# Reading a nanobody interface with a DUF3052 protein

The starting design was a nanobody (VHH) modelled against a helical patch and neighboring loops of a bacterial DUF3052 domain-containing protein.

Target sequence: MTAGYSGTPLATKLGYKRGMRLWFCGMPDSVRAEIDPDGIGVEEYDVATAGLQAAHIFVTARAEMERELTALRLLIEPAAMIWVSWPKQAAKVATDITEDVVRAVALPMGFVDVKVCAVDAVWSALKLVIRKELRAAQ

Starting nanobody: ELQLVESGGGLVQAGGSLTVSCAASGFTYDSDFSGWSRQAPGKERELVAYITSSGYTEYEDTVKGRFTISRDNAKNTLYLQMNSLKPEDTAMYYCARVFPNPILGRYWGQGTQVTVSG

Structure prediction before any mutation:
Amino acid sequence: MTAGYSGTPLATKLGYKRGMRLWFCGMPDSVRAEIDPDGIGVEEYDVATAGLQAAHIFVTARAEMERELTALRLLIEPAAMIWVSWPKQAAKVATDITEDVVRAVALPMGFVDVKVCAVDAVWSALKLVIRKELRAAQ
Amino acid sequence: ELQLVESGGGLVQAGGSLTVSCAASGFTYDSDFSGWSRQAPGKERELVAYITSSGYTEYEDTVKGRFTISRDNAKNTLYLQMNSLKPEDTAMYYCARVFPNPILGRYWGQGTQVTVSG
Repeated sequence: MTAGYSGTPLATKLGYKRGMRLWFCGMPDSVRAEIDPDGIGVEEYDVATAGLQAAHIFVTARAEMERELTALRLLIEPAAMIWVSWPKQAAKVATDITEDVVRAVALPMGFVDVKVCAVDAVWSALKLVIRKELRAAQ
Repeated sequence: ELQLVESGGGLVQAGGSLTVSCAASGFTYDSDFSGWSRQAPGKERELVAYITSSGYTEYEDTVKGRFTISRDNAKNTLYLQMNSLKPEDTAMYYCARVFPNPILGRYWGQGTQVTVSG
């Protein structure tokens, strides 16, 4: 079990539900096992596709994050959620991403951040959604 | 009202080239980002190329080296140059453009058909 977890199952913290059209990018095997997407019964895609209701990207470079968020902003449902995960400072994984960097990249694209959580000992996550006022034109 | 109009599709022989374009009418800002998706019959719509507001481009693996996305901001037009076309490139091609600040939303065009025979 991960140290410091809240007692709420990870999939519940992340909002993953039966029937969701979702895509994972770079998700570590241990995180995937804890979420158990097959057990939940999600509709998982192996590439980013139009109409996604959720995505979760694991990134260590700002440029990679910008490219992935651009692709997702072009593809997702207006009400979809995106989790961006990056390494915690304590994990000693090389990265130029902080929580503020995630915001600096995402907010100009029309996202807002709505929730932060830890995924495990290595990865933080920030939940992004499209601002409500932008959803009607999509 | 902002509209996106794709054009340039058609029938082409395998190995041939085609350019599709996507013109935006109305107003835009200089920091949009945009891309081309395609949908073959019975398939999901997939992103084939995109360009960020800073000009960075990315391509789906099966089109790398054959397709080139570009943008002419003066004409408010997005292009996809498609070379070395294959029958599996047959699809309806859609442009999408996103104007995140201060304009609303993501806009899709109606699509332009590309059919590659032979």

All structures and outcomes here were computed, and none was measured in a laboratory. Residues are numbered sequentially along each chain, without an antibody numbering scheme.

The nanobody's F33, L47, Y50 and V98 lay against the target's helical stretch from R67 to L75. Its framework E44 formed a salt bridge with target R21, while the backbone of binder R45 hydrogen-bonded to target T49 and A50. From CDR3, R106 reached the backbone of target L74 and I76.

## CDR3 and the neighboring CDR1 contact

The first mutant was A96F+P100L, both in CDR3. A96 had grazed target L74, and P100 had no steady contact. The mutant ranked far worse and could not be placed reliably on the target. Phenylalanine may have crowded the loop's base, though the two effects could not be separated.

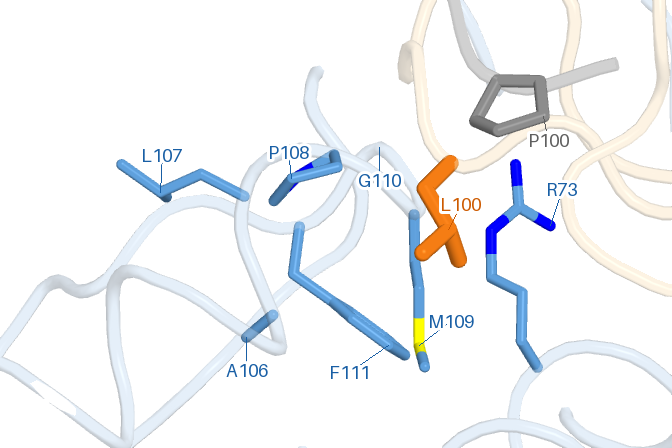
P100L is overlaid on the earlier pose near target R73 and M109, with the old side chain gray, the new one orange and target residues blue. Only one of the repeated predictions is pictured each time, with dashes for its possible hydrogen bonds; a bond that most other predictions lack is treated as absent in the text.

F33Y+G105P changed a CDR1 ring resting on target T70, R73, L74 and M109, and a CDR3 glycine skimming target R73 and the C-terminal tail. Computed binding went down sharply, leaving no dependable pose. A buried hydroxyl or a backbone stiffened by proline could have been responsible.

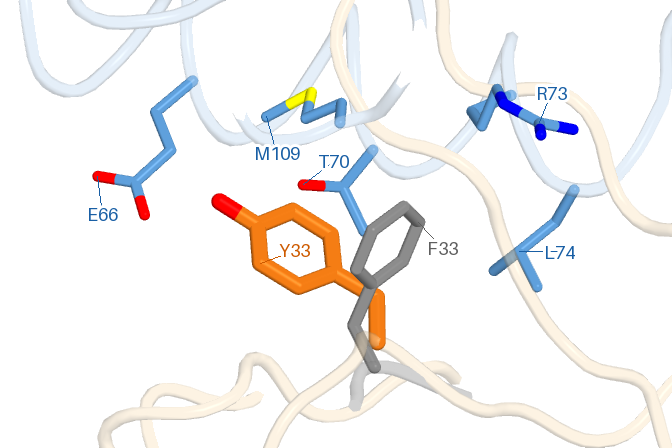
F33Y is laid onto the earlier pose among target T70, R73, L74 and M109.

Y107A removed a ring at the end of CDR3 that had only brushed target A137. The modelled interface deteriorated. Binder F33 lost its packing on target R73 and L74, and binder R45 lost its bond to target A50. Binder R106 gained a bond to the backbone of target R73 but approached its like charge. The tyrosine had probably helped position other residues.

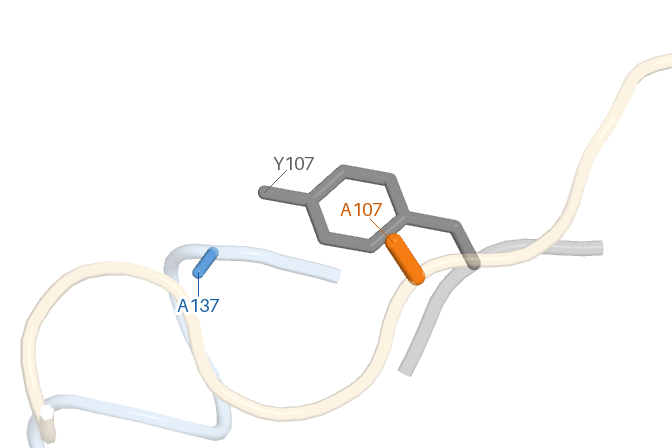
Y107A is shown beside target A137.

## The middle of CDR3

I103G deleted a branched side chain that lightly touched target L134. This mutant ranked better and became the parent sequence, the base for subsequent swaps. G103 kept the light touch, and the backbone of binder L104 gained a hydrogen bond to target R73, although binder Y50 slipped off target L74. Glycine allows backbone angles that isoleucine resists, which may have let the loop settle.

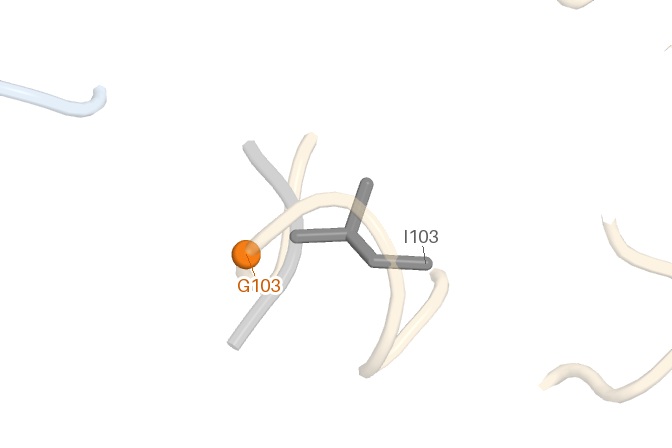
I103G is shown with no target residue near enough to draw.

N101G replaced an asparagine that had no consistent target partner. Computed binding stayed about level, and the swap was not kept. G101 grazed target L134, and binder Y50 regained target L74, while the bond from binder L104 to target R73 disappeared. These changes may have offset one another.

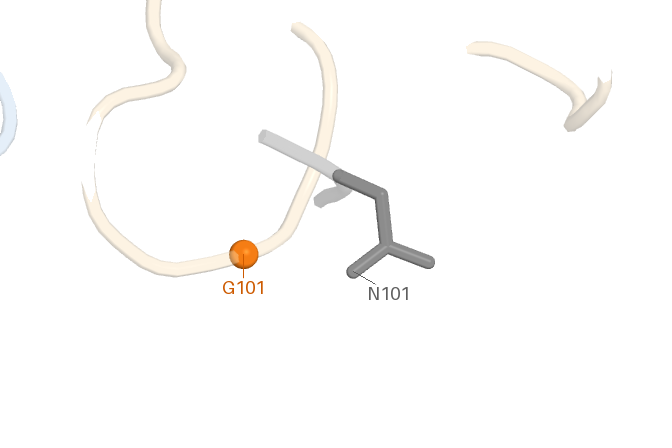
N101G is shown with the old binder laid onto the new pose and no target residue within drawing range.

L104T altered a leucine that packed against target M109 and L134 and bonded through its backbone to target R73. The swap was computed to be unfavorable. Threonine kept that bond and the contact with target M109 but traded target L134 for G110, and binder E46 left target V47. A shorter, more polar side chain probably suited these greasy neighbors less well.

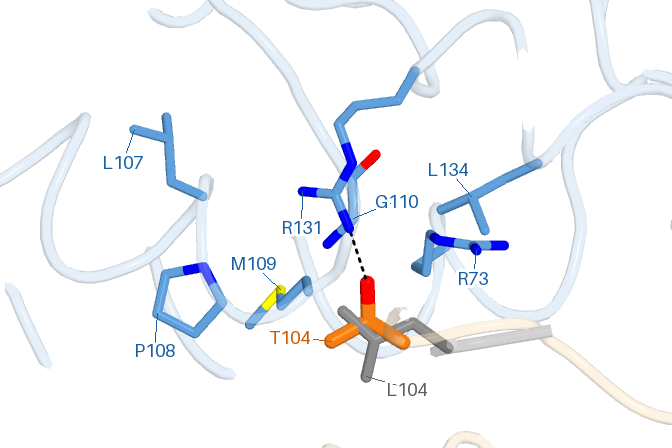
L104T is shown with target R73, M109, G110 and L134.

## The helical face

S54M+R106W replaced a CDR2 serine hydrogen-bonded to target E66 and the arginine bonded to the backbone of target L74 and I76. The pair ranked far below the parent sequence, with no convincing placement. Neither new side chain was likely to reproduce those polar contacts, so either could have contributed.

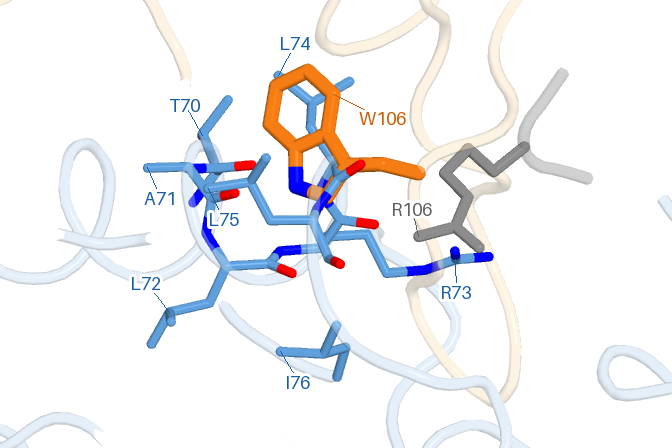
R106W is overlaid on the earlier pose near target L74, L75 and I76.

F33I+Y50F changed two aromatic residues. F33 had covered target T70, R73, L74 and M109, while Y50 in CDR2 had lain against target R67, T70 and A71 and bonded to the R67 backbone. Computed binding went up, and both swaps joined I103G in the parent sequence.

I33 kept the same partners, whereas F50 gave up the hydrogen bond and reached target L74. Binder G103 gained a backbone-to-backbone bond with target E133. Also lost were the packing of binder T52 on target T70, the salt bridge from binder E58 to target R67, and the bond from binder L104 to target R73. A closer hydrophobic fit may have outweighed these losses, but neither swap could be credited alone.

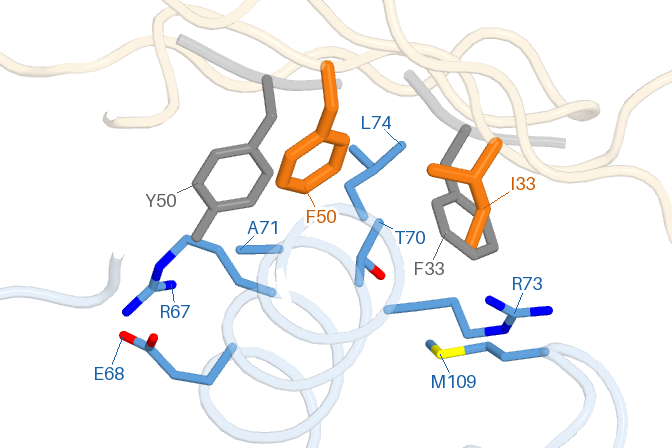
F33I+Y50F is shown against target R67, T70, A71, R73, L74 and M109.

In T52Y+P100G, the CDR2 threonine had just reached target T70 and the CDR3 proline target L134. The modelled interface deteriorated severely, and its geometry became uncertain. Tyrosine may have been too bulky beside the helix, or glycine may have loosened CDR3.

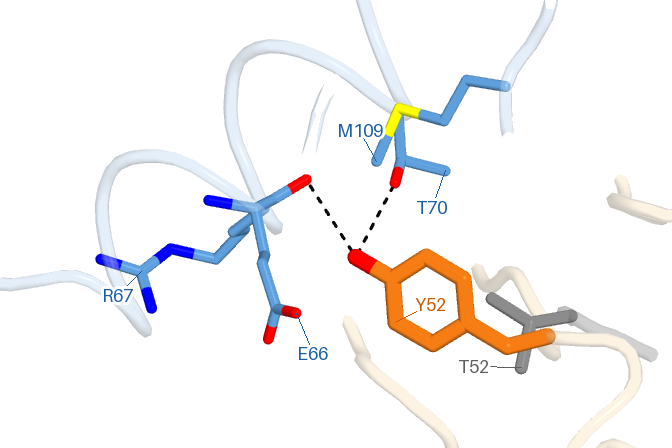
T52Y is shown near target E66, R67, T70 and M109.

I33Y+V98Y replaced two residues that shared target R73 and L74, with I33 also covering target T70 and M109. The combination was computed to be highly unfavorable, and no reliable pose emerged. Two large rings with polar tips plausibly overfilled the same patch.

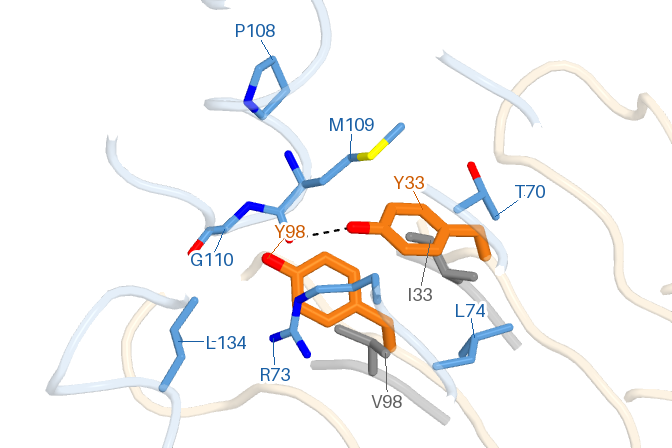
I33Y+V98Y is shown with target T70, R73, L74 and M109.

## CDR3 between the helix and the target's tail

P100W put a large ring in place of the proline that skimmed target L134. The ranking was essentially unchanged, so proline stayed. Tryptophan packed against target M109, G110 and L134, showing that added contact need not improve a prediction. The contacts did not explain the lack of gain.

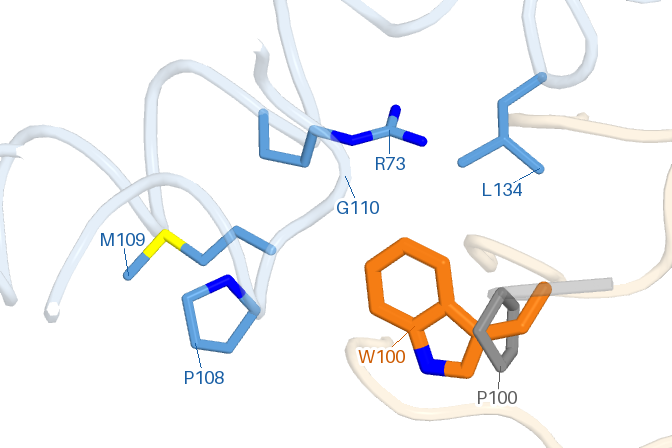
P100W is shown beside target M109, G110 and L134.

L104S shortened a leucine that by now only brushed target E133 through A136. Computed binding went down steeply. Serine retained a faint contact with target L134, and the bond from binder G103 to target E133 vanished. As with threonine, losing hydrophobic bulk may have unsettled the loop.

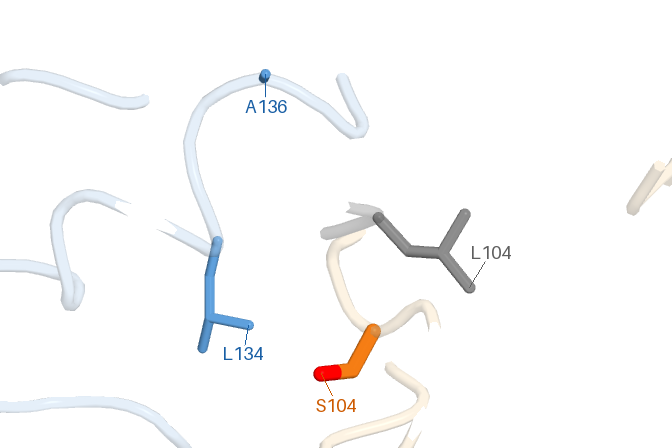
L104S is shown near target L134 and A136.

G105A added a methyl group where glycine had grazed target R73 and L134. It ranked worse. Alanine lightly touched target L134 and A137. Binder Y56 and E58 gained contacts with target R67, and binder L104 bonded to target R73 again, but binder G103 lost its bond to target E133. Even a small side chain seemed to redirect the loop.

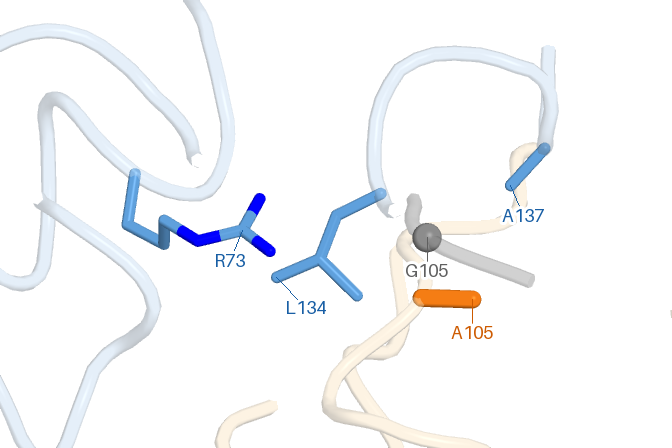
G105A is shown with target R73, L134 and A137.

R106N shortened the arginine that lay on target L74, bonded to the backbone of target L74 and I76, and held target Q138 through its own backbone. The modelled interface deteriorated greatly. Asparagine bonded instead to the backbone and side chain of target R73, probably because it could not span the original distance.

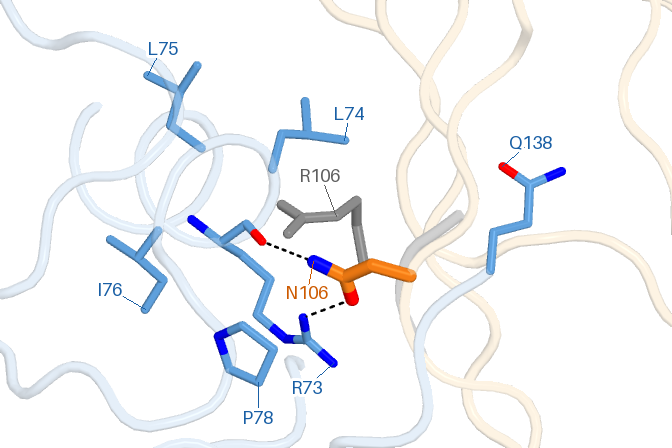
R106N is shown among target R73, L74, I76 and Q138.

L104D+G105L changed neighbors that both lightly touched the target's tail, with G105 also near target R73. This mutant ranked far worse and had no trustworthy pose. Both the charge at 104 and the bulk at 105 were plausible causes, given the earlier single swaps.

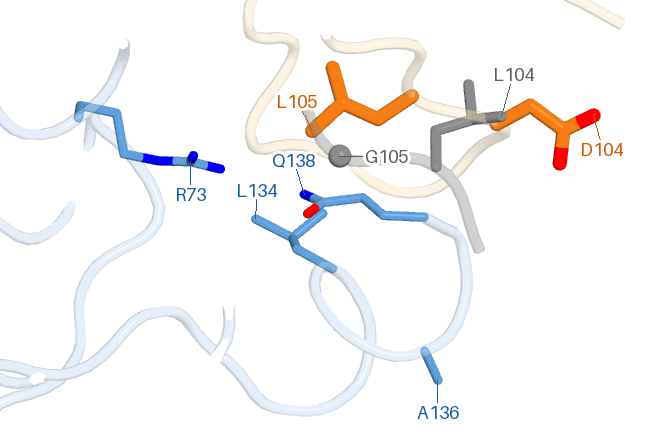
L104D+G105L is shown near target R73, L134, A136 and Q138.

R106F put an aromatic ring where arginine had hydrogen-bonded to target L74, I76 and Q138. It was computed to be strongly unfavorable. Phenylalanine rested on target L74 and Q138 without those bonds. CDR2 gained contacts with target E66 and T70, but framework packing on target Y45 and V47 was lost, as was the bond to target E133. Bulk apparently could not replace arginine's hydrogen-bond donors.

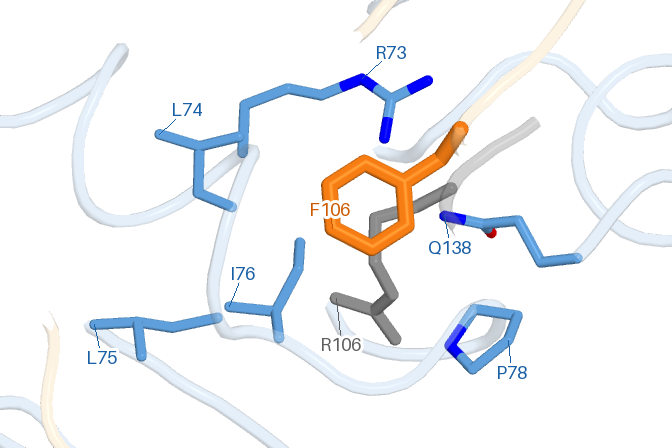
R106F is shown with target L74, I76, P78 and Q138.

F99G+G105N replaced two residues in glancing contact with target L134, the glycine also skimming target R73. Computed binding went down by a wide margin. G99 had no steady partner, and N105 packed against target A137. Despite new contacts from binder Y56 and L104, binder F50 lost target L74 and binder G103 lost its bond to target E133. Either swap could have reshaped CDR3.

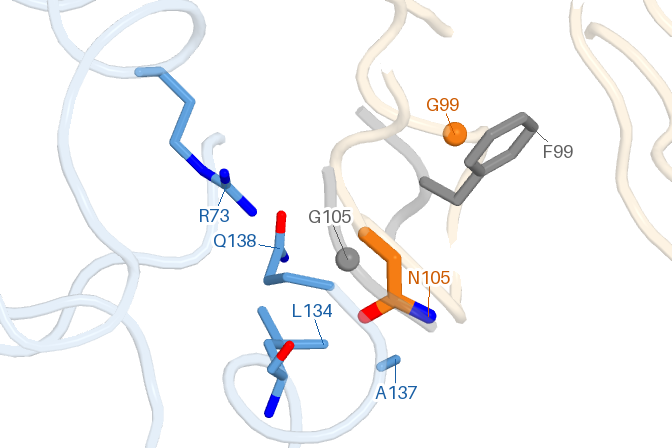
F99G+G105N is shown near target R73, L134, A137 and Q138.

## The whole interface

The best design carried F33I+Y50F+I103G. It ranked far better than the start, and its interface was predicted with confidence.

Final nanobody: ELQLVESGGGLVQAGGSLTVSCAASGFTYDSDISGWSRQAPGKERELVAFITSSGYTEYEDTVKGRFTISRDNAKNTLYLQMNSLKPEDTAMYYCARVFPNPGLGRYWGQGTQVTVSG

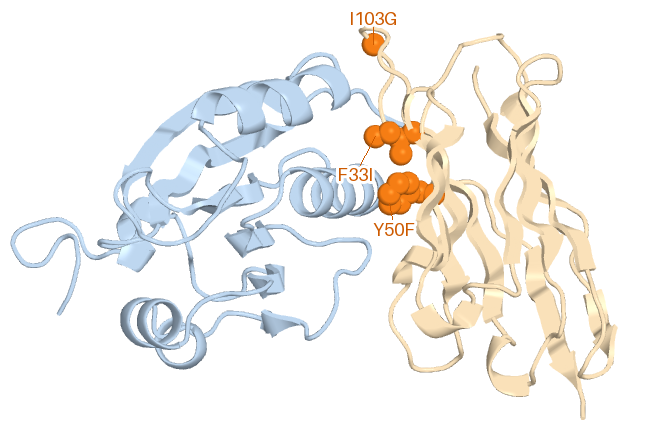
The final complex shows the target in pale blue and the binder in pale orange, with the side chains changed by F33I+Y50F+I103G as orange spheres.

On the target's helical face, the predictions favored hydrophobic binder residues: I33 and F50, tested together, alongside L47 and V98. At binder position 106 they favored arginine, a donor long enough to reach the backbone of target L74 and I76. Near the target's tail, they preferred glycines at binder positions 103 and 105, with leucine between them and Y107 retained. Framework E44, R45, E46 and W108 completed the contact with target R21 and the loop around A50, though none was varied.

The predictions disfavored small polar residues at binder position 104, added bulk at 105, and asparagine or phenylalanine at 106. Tyrosine at 33 and large rings at 52, 96 or 98 also appeared in poorly ranked mutants, but only within paired swaps, so the case against each was less certain.